# Side-chain swaps in a nanobody against the cyclin-dependent kinases regulatory subunit

The surface this nanobody covers has three parts: a charged helix, a largely nonpolar patch of loops and strands, and a proline-rich stretch near the C-terminus. It belongs to a eumetazoan cyclin-dependent kinases regulatory subunit.

Target sequence: MGERGIYYSDKYYDDVYEYRHVHLPKELVSRVPKHRLMTEREWRALGIQQSVGWVHYMIHEPEPHVILFRRPRTDVPPTENVHSEPKSQHA

Starting nanobody (VHH, 117 residues): EVQLVESGGGLVQPGRSLTLSCAASGSISSTDLLGWYRQAPGKQRELVAAITGEFTDYADSVKGRFTISRDNAKNSIYLQMNSLRPEDTALYYCARIQLTRPAEWYWGQGTQVTVSS

Structure prediction before any mutation:
């Protein structure tokens, strides 16, 4: 049960990230940018309250009141550096 | 290339304070997740404190005793550790998570904090 009708889903996971979606009440949806992702300051200004590291990572076009968040898994952090450069090959 | 260098660890008595420092190569973005993790022998690495832009978060076990801060001009983050307890003994790591797709994780080498009489 979220404050003022904001609903927070349980977390779900893949190997790298944990995810959560947040359902906004109808009166807040018009304040959500339709064609860009929100910054942390912006979604906190809507009244969404959650710990640090959550990123609005994708716009869910079929249901614009559903805000999709992810962050690096907090339960199993990697113990080595993790780079996103699969094309970066050493000569 | 992102590099992180921790300093400030040591042996201290219970109830005393330490300040850990972490200097990062390159600019620190306000969208980076920066943090301190710790790992005691035989345990998993766990989050101690984290900061993104102006927002902070702490593990329950350190709330009220530890404070994370950042100095953007020095590309550095700090962990002020007050009222240290023996259970705070661990190897402390600075972490920088660039929230790209997929996320990139960068770790320092770690600095040992030992709290013992």
């Amino acid at each position: 049960m979220g404050e003022r009708g904001i609903y927070y889903s349980d977390k779900y996971y893949d190997d790298v990230y944990e995810y959560r979606h947040v359902h906004l009440p109808k009166e807040l949806v018009s304040r959500v940018p339709k064609h860009r992702l929100m910054t942390e300051r912006e979604w906190r200004a809507l009244g969404i309250q959650q710990s640090v590291g959550w990123v609005h990572y994708m716009i869910h076009e079929p249901e614009p009141h559903v805000i999709l968040f992810r962050r690096p898994r907090t339960d199993v952090p990697p113990t080595e550096n993790v780079h996103s450069e699969p094309k970066s090959q050493h000569a | 290339e992102v590099q992180l260098v921790e300093s400030g660890g040591g042996l201290v008595q219970p109830g005393r304070s330490l300040t850990l420092s972490c200097a990062a190569s390159g600019s620190i973005s306000s969208t980076d997740l920066l943090g301190w993790y710790r790992q005691a022998p035989g345990k998993q690495r766990e989050l101690v404190a984290a900061i993104t832009g102006e927002f902070t978060d702490y593990a329950d076990s350190v709330k009220g005793r530890f404070t994370i801060s950042r100095d953007n001009a020095k590309n550095s983050i700090y962990l002020q550790m007050n009222s240290l307890r023996p259970e705070d003994t661990a190897l402390y790591y600075c972490a920088r998570i660039q929230l790209t797709r997929p996320a990139e994780w960068y770790w320092g080498q770690g600095t040992q904090v030992t709290v013992s009489s």

All structures and binding outcomes here are computed predictions, not measurements. Numbering is sequential along each chain and follows no antibody scheme. Every swap is in the binder, and each round is compared with the working design, the best variant up to that point.

## Round 1: W105Y

All told, the W105Y variant is predicted to bind more weakly. In CDR3, Trp105 lies against target Pro72, Pro77, Pro78 and Val82 and shares a backbone hydrogen bond with that valine. The tyrosine variant has no reliable pose, but a smaller ring plausibly covers these prolines less well.

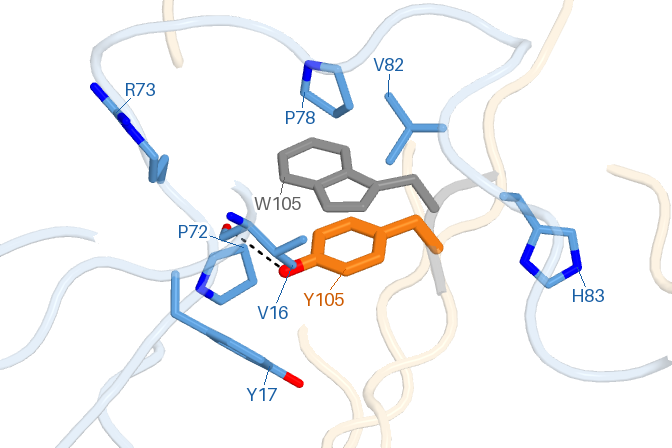
W105Y, with the old side chain in gray, the new one in orange and target residues, including Pro72, Pro78 and Val82, in blue. The close-ups each come from a single predicted structure, whose polar contacts are dashed; the text follows the consensus of the predictions, so the two can differ.

## Round 2: E54H

E54H likely makes a poorer binder, according to the prediction. Glu54 in CDR2 forms a salt bridge with Arg41 on the target helix. The variant cannot be placed with confidence, though a mostly neutral histidine would presumably give up that charge pairing.

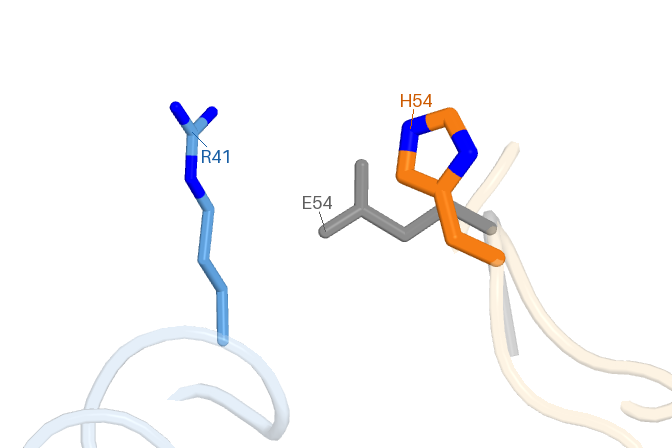
E54H beside target Arg41.

## Round 3: A103L

With A103L, the binder is modelled to bind more strongly than the working design. Ala103 in CDR3 touches target Tyr17 and hydrogen-bonds to it through the backbone. Leucine keeps the packing without the bond, and framework Trp107 gains target Pro77, while contacts from binder Arg45, Ile97 and Tyr106 drop away. Leucine may bury more nonpolar surface, but the contacts alone don't explain the gain. A103L carries forward.

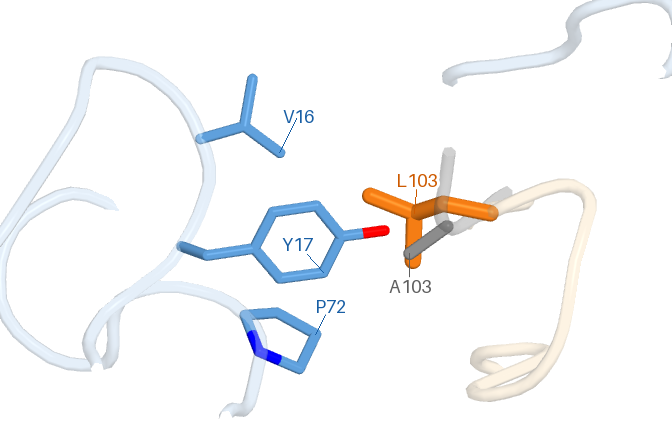
A103L with target Val16, Tyr17 and Pro72.

## Round 4: R101L and P102A

R101L plus P102A is about neutral for predicted binding. In CDR3, Arg101 sits near target Arg70, like charge against like. Leu101 removes that pairing but only grazes target Tyr17 and Pro86. Ala102 rests on target Pro86, where the proline only skimmed target Ser84. Any charge relief brings no net benefit, and neither swap is kept.

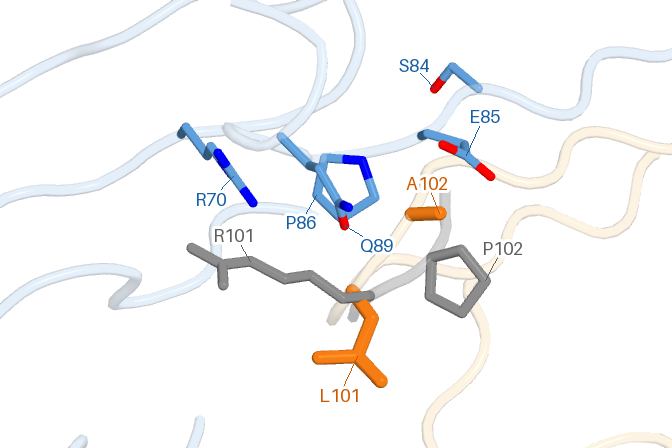
R101L and P102A near target Arg70, Ser84 and Pro86.

## Round 5: D57M and I97T

For D57M with I97T, the computed call is strongly unfavorable. Asp57 in CDR2 sits against target Ser51 and Val52, and Ile97 in CDR3 just reaches target Pro72. No trustworthy pose emerges for the variant, so the cost could come from the longer methionine, the more polar threonine or both.

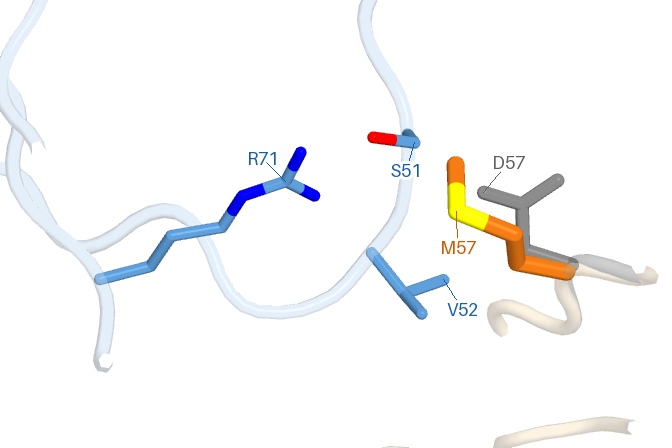
D57M laid onto the earlier pose, near target Ser51, Val52 and Arg71.

## Round 6: F55Y and L103V

Applied together, F55Y and L103V are predicted to hurt binding. Phe55 in CDR2 lies across target Glu40, Arg41 and Arg44, and tyrosine loses the Arg41 contact. Val103 keeps leucine's packing on target Tyr17, adds a backbone hydrogen bond to it and reaches target Pro72. Added contacts evidently don't guarantee a better result, and neither swap can be singled out.

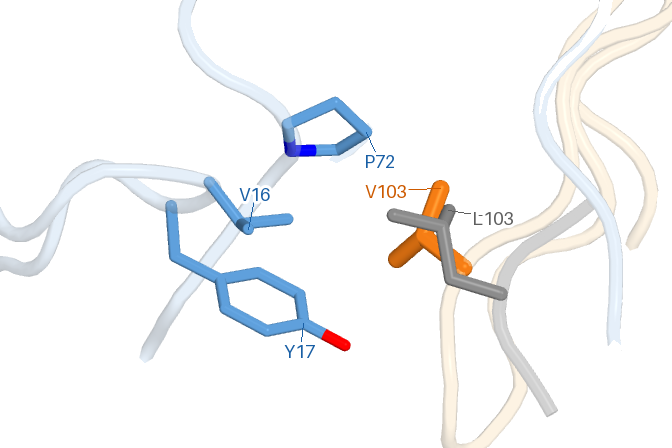
L103V with target Val16, Tyr17 and Pro72.

## Round 7: A50D

Overall, the A50D variant is expected to bind far more weakly. Ala50 in CDR2 makes only glancing contact with target Val52. The variant gives no dependable pose; one reasonable inference is that aspartate forces a charge into a tight, nonpolar spot.

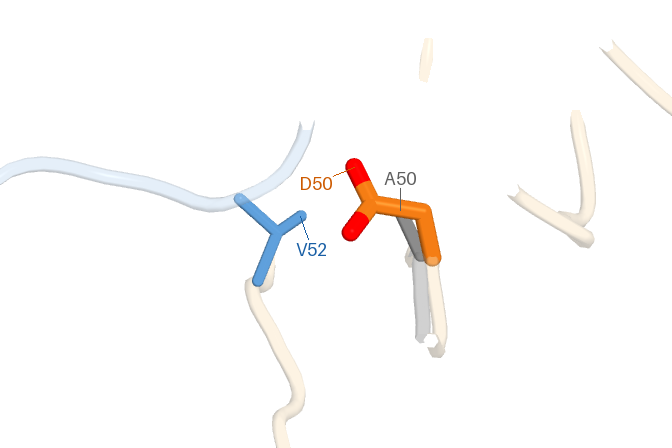
A50D superimposed on the earlier pose beside target Val52.

## Round 8: L99V and L103S

L99V and L103S in the binder: likely a much poorer binder, as modelled. Leu99 in CDR3 covers target Gly53, Val55 and Pro72, while Leu103 leans on target Tyr17. The variant's placement is uncertain. Shortening both leucines probably strips away hydrophobic packing, in unknown shares.

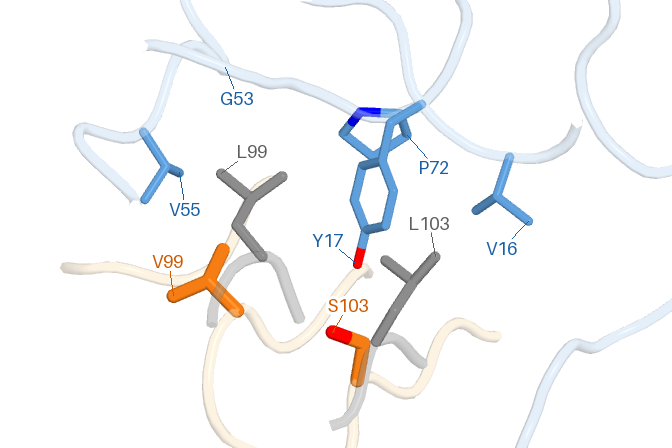
L99V and L103S laid onto the earlier pose, with target Tyr17, Gly53, Val55 and Pro72.

## Round 9: R101Y and P102L

With R101Y and P102L, computed binding is stronger than in the working design. Tyr101 only brushes target Tyr17 and Arg70, but no longer sets a positive charge beside that arginine. Leu102 extends along target Ser84, Glu85 and Pro86, a stretch the proline hardly reached. Charge relief, new packing or both may be responsible, although losing the charge was not enough in round 4. Both swaps carry forward.

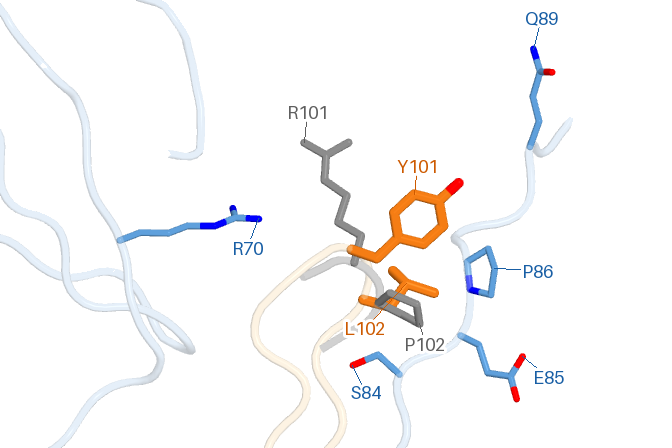
R101Y and P102L near target Arg70, Ser84, Glu85 and Pro86.

## Round 10: T100I and Y101G

T100I plus Y101G is a predicted gain for binding. Thr100 in CDR3 scarcely meets target Val55, whereas isoleucine packs against it, a natural match of aliphatic side chains. Gly101 gives up tyrosine's faint contacts, and binder Leu103 loses a backbone-to-backbone hydrogen bond with target Ser84. Glycine might help the loop turn, so isoleucine can't take sole credit. Both join the working design.

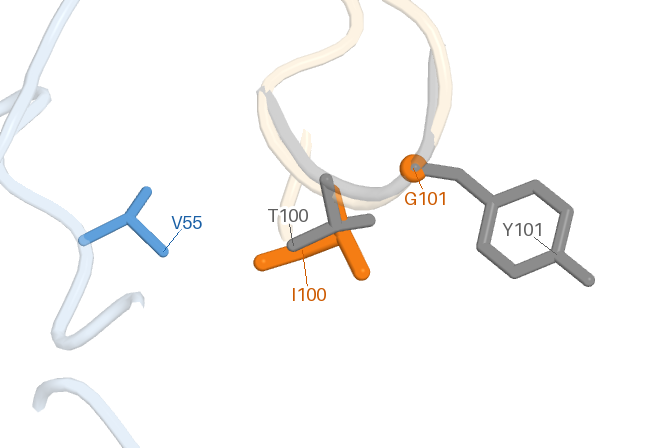
T100I and Y101G with target Val55.

## Round 11: F55N and W105L

The modelled verdict on F55N with W105L is strongly unfavorable. Asn55 stays on target Glu40 and Arg44 and hydrogen-bonds to the latter, but loses target Arg41. Leu105 retains only target Pro78 from tryptophan's broad footprint, and binder Tyr106 and Trp107 lose hydrogen bonds too. A loosened hold on the proline-rich stretch would fit round 1, though F55N may contribute.

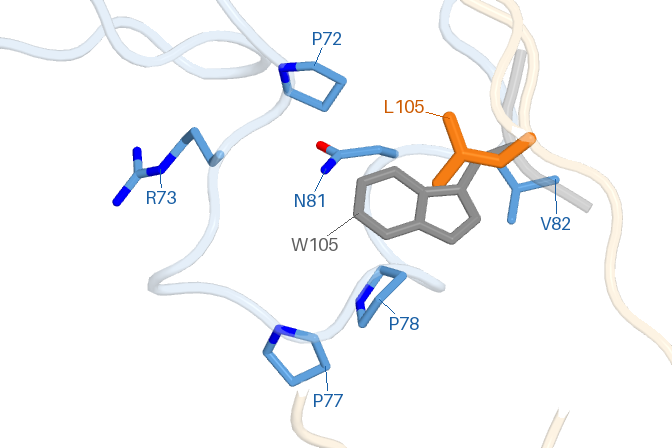
W105L among target Pro72, Pro77, Pro78 and Val82.

## Round 12: Y106M

Applied to this binder, Y106M is predicted to be roughly neutral. Tyr106 in CDR3 rests on target Asn81 and hydrogen-bonds to target His83. Methionine packs against both, and binder Gln44 and Leu103 gain hydrogen bonds to the target backbone. Tyrosine's own bond therefore seems replaceable, but the working design keeps Tyr106.

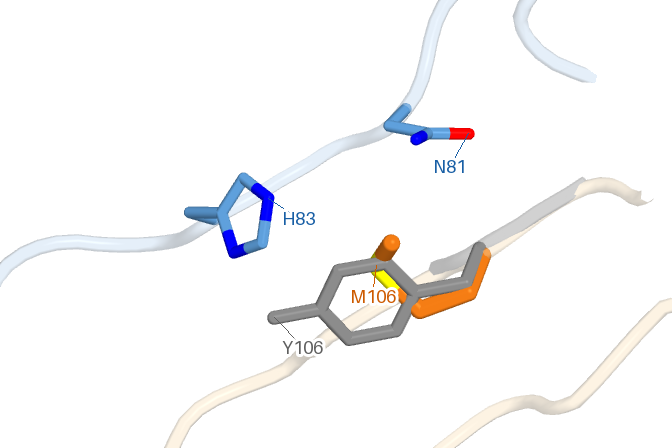
Y106M beside target Asn81 and His83.

## Round 13: F55W and I97F

All told, the variant with F55W and I97F is computed to bind far more weakly. Trp55 meets the same helix residues as phenylalanine, and Phe97 presses on target Pro72, which isoleucine only grazed. Meanwhile binder Leu33, Leu102 and Leu103 lose their packing on target Val52, Ser84 and Pro72, respectively. The extra bulk at one or both sites may displace these leucines.

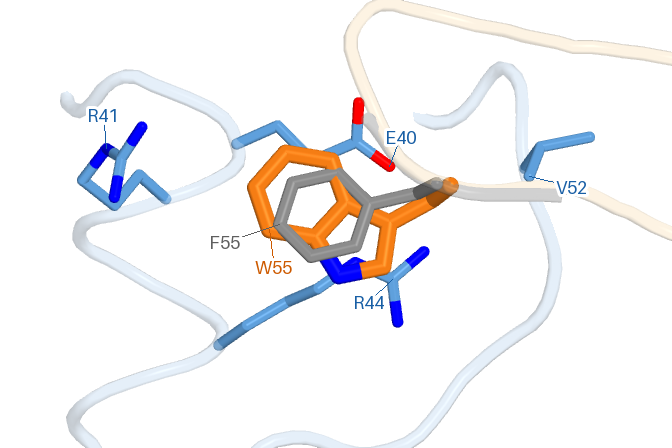
F55W with target Glu40, Arg41, Arg44 and Val52.

## Round 14: L99Y and L102F

L99Y and L102F likely give a much poorer binder, by the prediction. Tyr99 keeps leucine's partners, adds target Arg71 and hydrogen-bonds to the backbone of target Gly53. Phe102 trades target Ser84 for Glu85 and Pro86. Binder Leu103 also gains contacts, while Leu33 loses target Val52. These changes don't account for so large a drop.

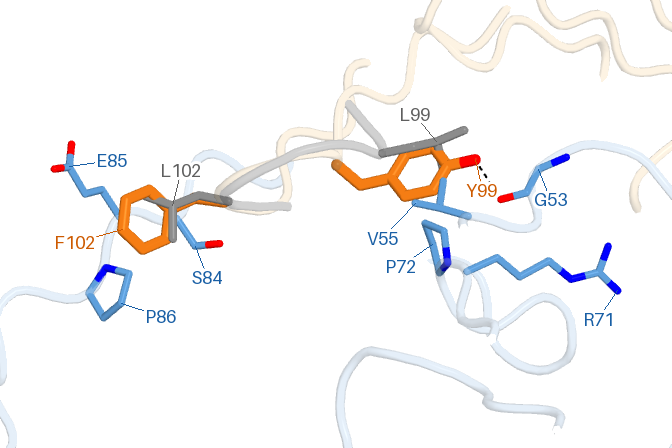
L99Y and L102F with target Gly53, Val55, Arg71, Pro72 and Ser84 to Pro86.

## Round 15: W105Y

Evaluated on the current working design, W105Y again gives weaker predicted binding. This time there is a pose to read: tyrosine only skims target Pro72, Asn81 and Val82, lacking tryptophan's close proline packing and its backbone bond to Val82. That supports the idea that this site needs the larger indole ring.

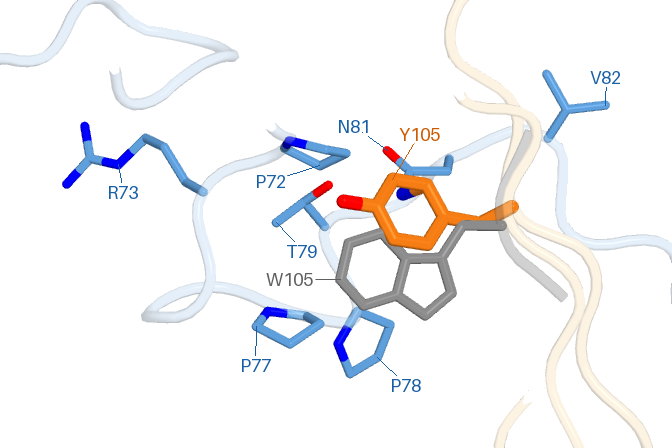
W105Y among target Pro72, Pro77, Pro78, Asn81 and Val82.

## Round 16: I97Q and Y106T

I97Q plus Y106T is a loss for modelled binding. Gln97 sits more firmly on target Pro72 than isoleucine does, but Thr106 leaves target Asn81 and His83 for a faint touch on Ser84. The pose shifts, and binder Trp105 comes off target Pro72 and Pro77. That disturbance may be the cost, and either swap could cause it.

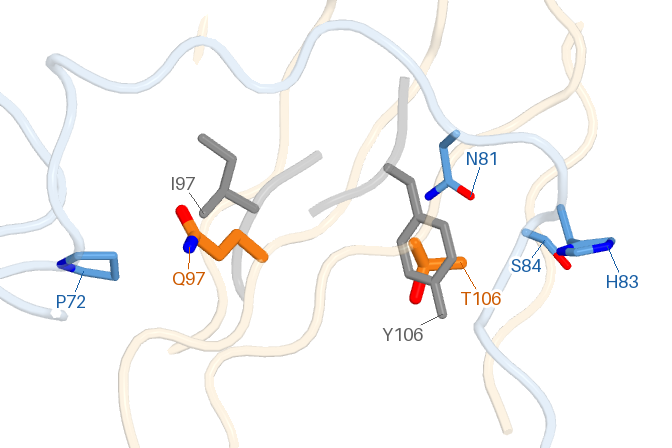
I97Q and Y106T with target Pro72, Asn81, His83 and Ser84.

## Round 17: Y106G

For Y106G, the computed call is strongly unfavorable. Glycine has no side chain to meet target Asn81 and His83, and the variant finds no convincing pose. Since methionine is tolerated, the position probably needs some bulk. Glycine may also loosen the backbone between binder Trp105 and Trp107.

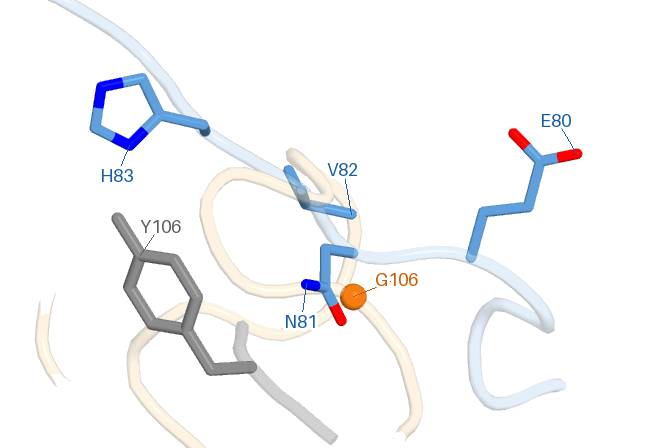
Y106G overlaid on the earlier pose, with target Glu80 to His83.

## Round 18: E54S and L103A

Together, E54S and L103A are predicted to be highly detrimental to binding. Ser54 hardly reaches target Arg41, so the salt bridge is gone. Ala103 keeps a backbone hydrogen bond to target Ser84 but contacts target Tyr17 in place of Pro72. Rounds 2 and 3 suggest that both swaps contribute.

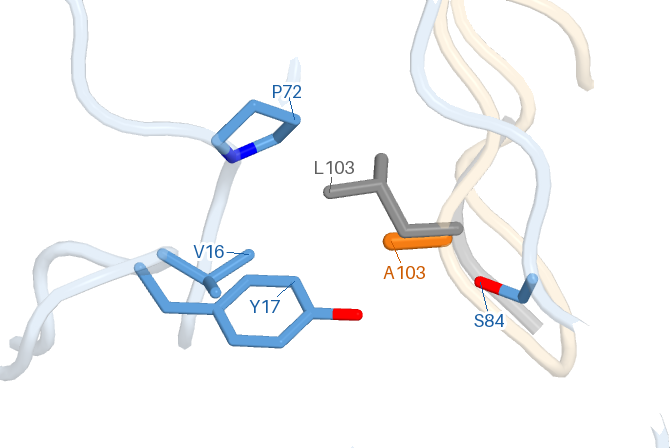
L103A with target Val16, Tyr17, Pro72 and Ser84.

## The top-ranked design: T100I, R101G, P102L and A103L

The working design from round 10 ranks highest. Its predicted binding is far better than the start's, and its modelled interface is moderately confident.

Final sequence: EVQLVESGGGLVQPGRSLTLSCAASGSISSTDLLGWYRQAPGKQRELVAAITGEFTDYADSVKGRFTISRDNAKNSIYLQMNSLRPEDTALYYCARIQLIGLLEWYWGQGTQVTVSS

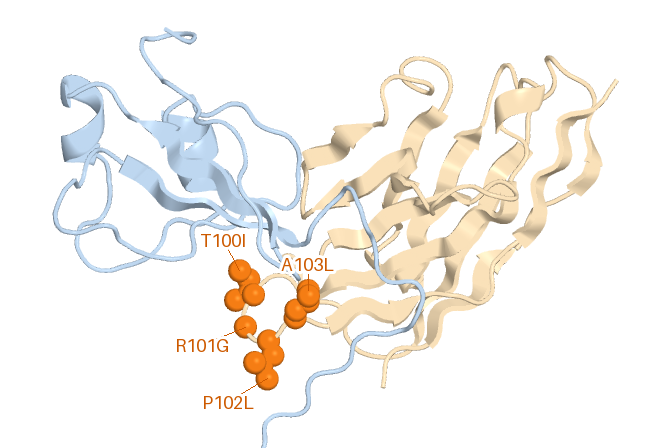
The whole final complex, with the target in pale blue, the binder in pale orange and side chains that differ from the start as orange spheres.

## What this target wants from a binder

Along the target's proline-rich stretch, the predictions favor tryptophan at binder position 105 and a sizeable side chain at 106, where tyrosine and methionine fare alike. Framework Trp107 adds packing and hydrogen bonds, though it is never varied.

At the target helix, they favor binder Glu54 opposite target Arg41, with binder Phe55 lying alongside. Every replacement for Phe55 comes with a second swap, so that preference is less certain.

In the middle of CDR3, they favor aliphatic side chains: Leu99 and Ile100 around target Val55, Leu103 by target Pro72, and Leu102 by target Ser84. Only Leu103 is supported by a single swap. Binder position 101, which starts near target Arg70, can do without a side chain.

The predictions argue against shrinking binder Trp105, losing the acid at 54, or placing aspartate at 50 or glycine at 106. Paired swaps that shorten the CDR3 leucines, or put aromatic rings at 97 or at 99 and 102, also fare poorly, even when they add contacts.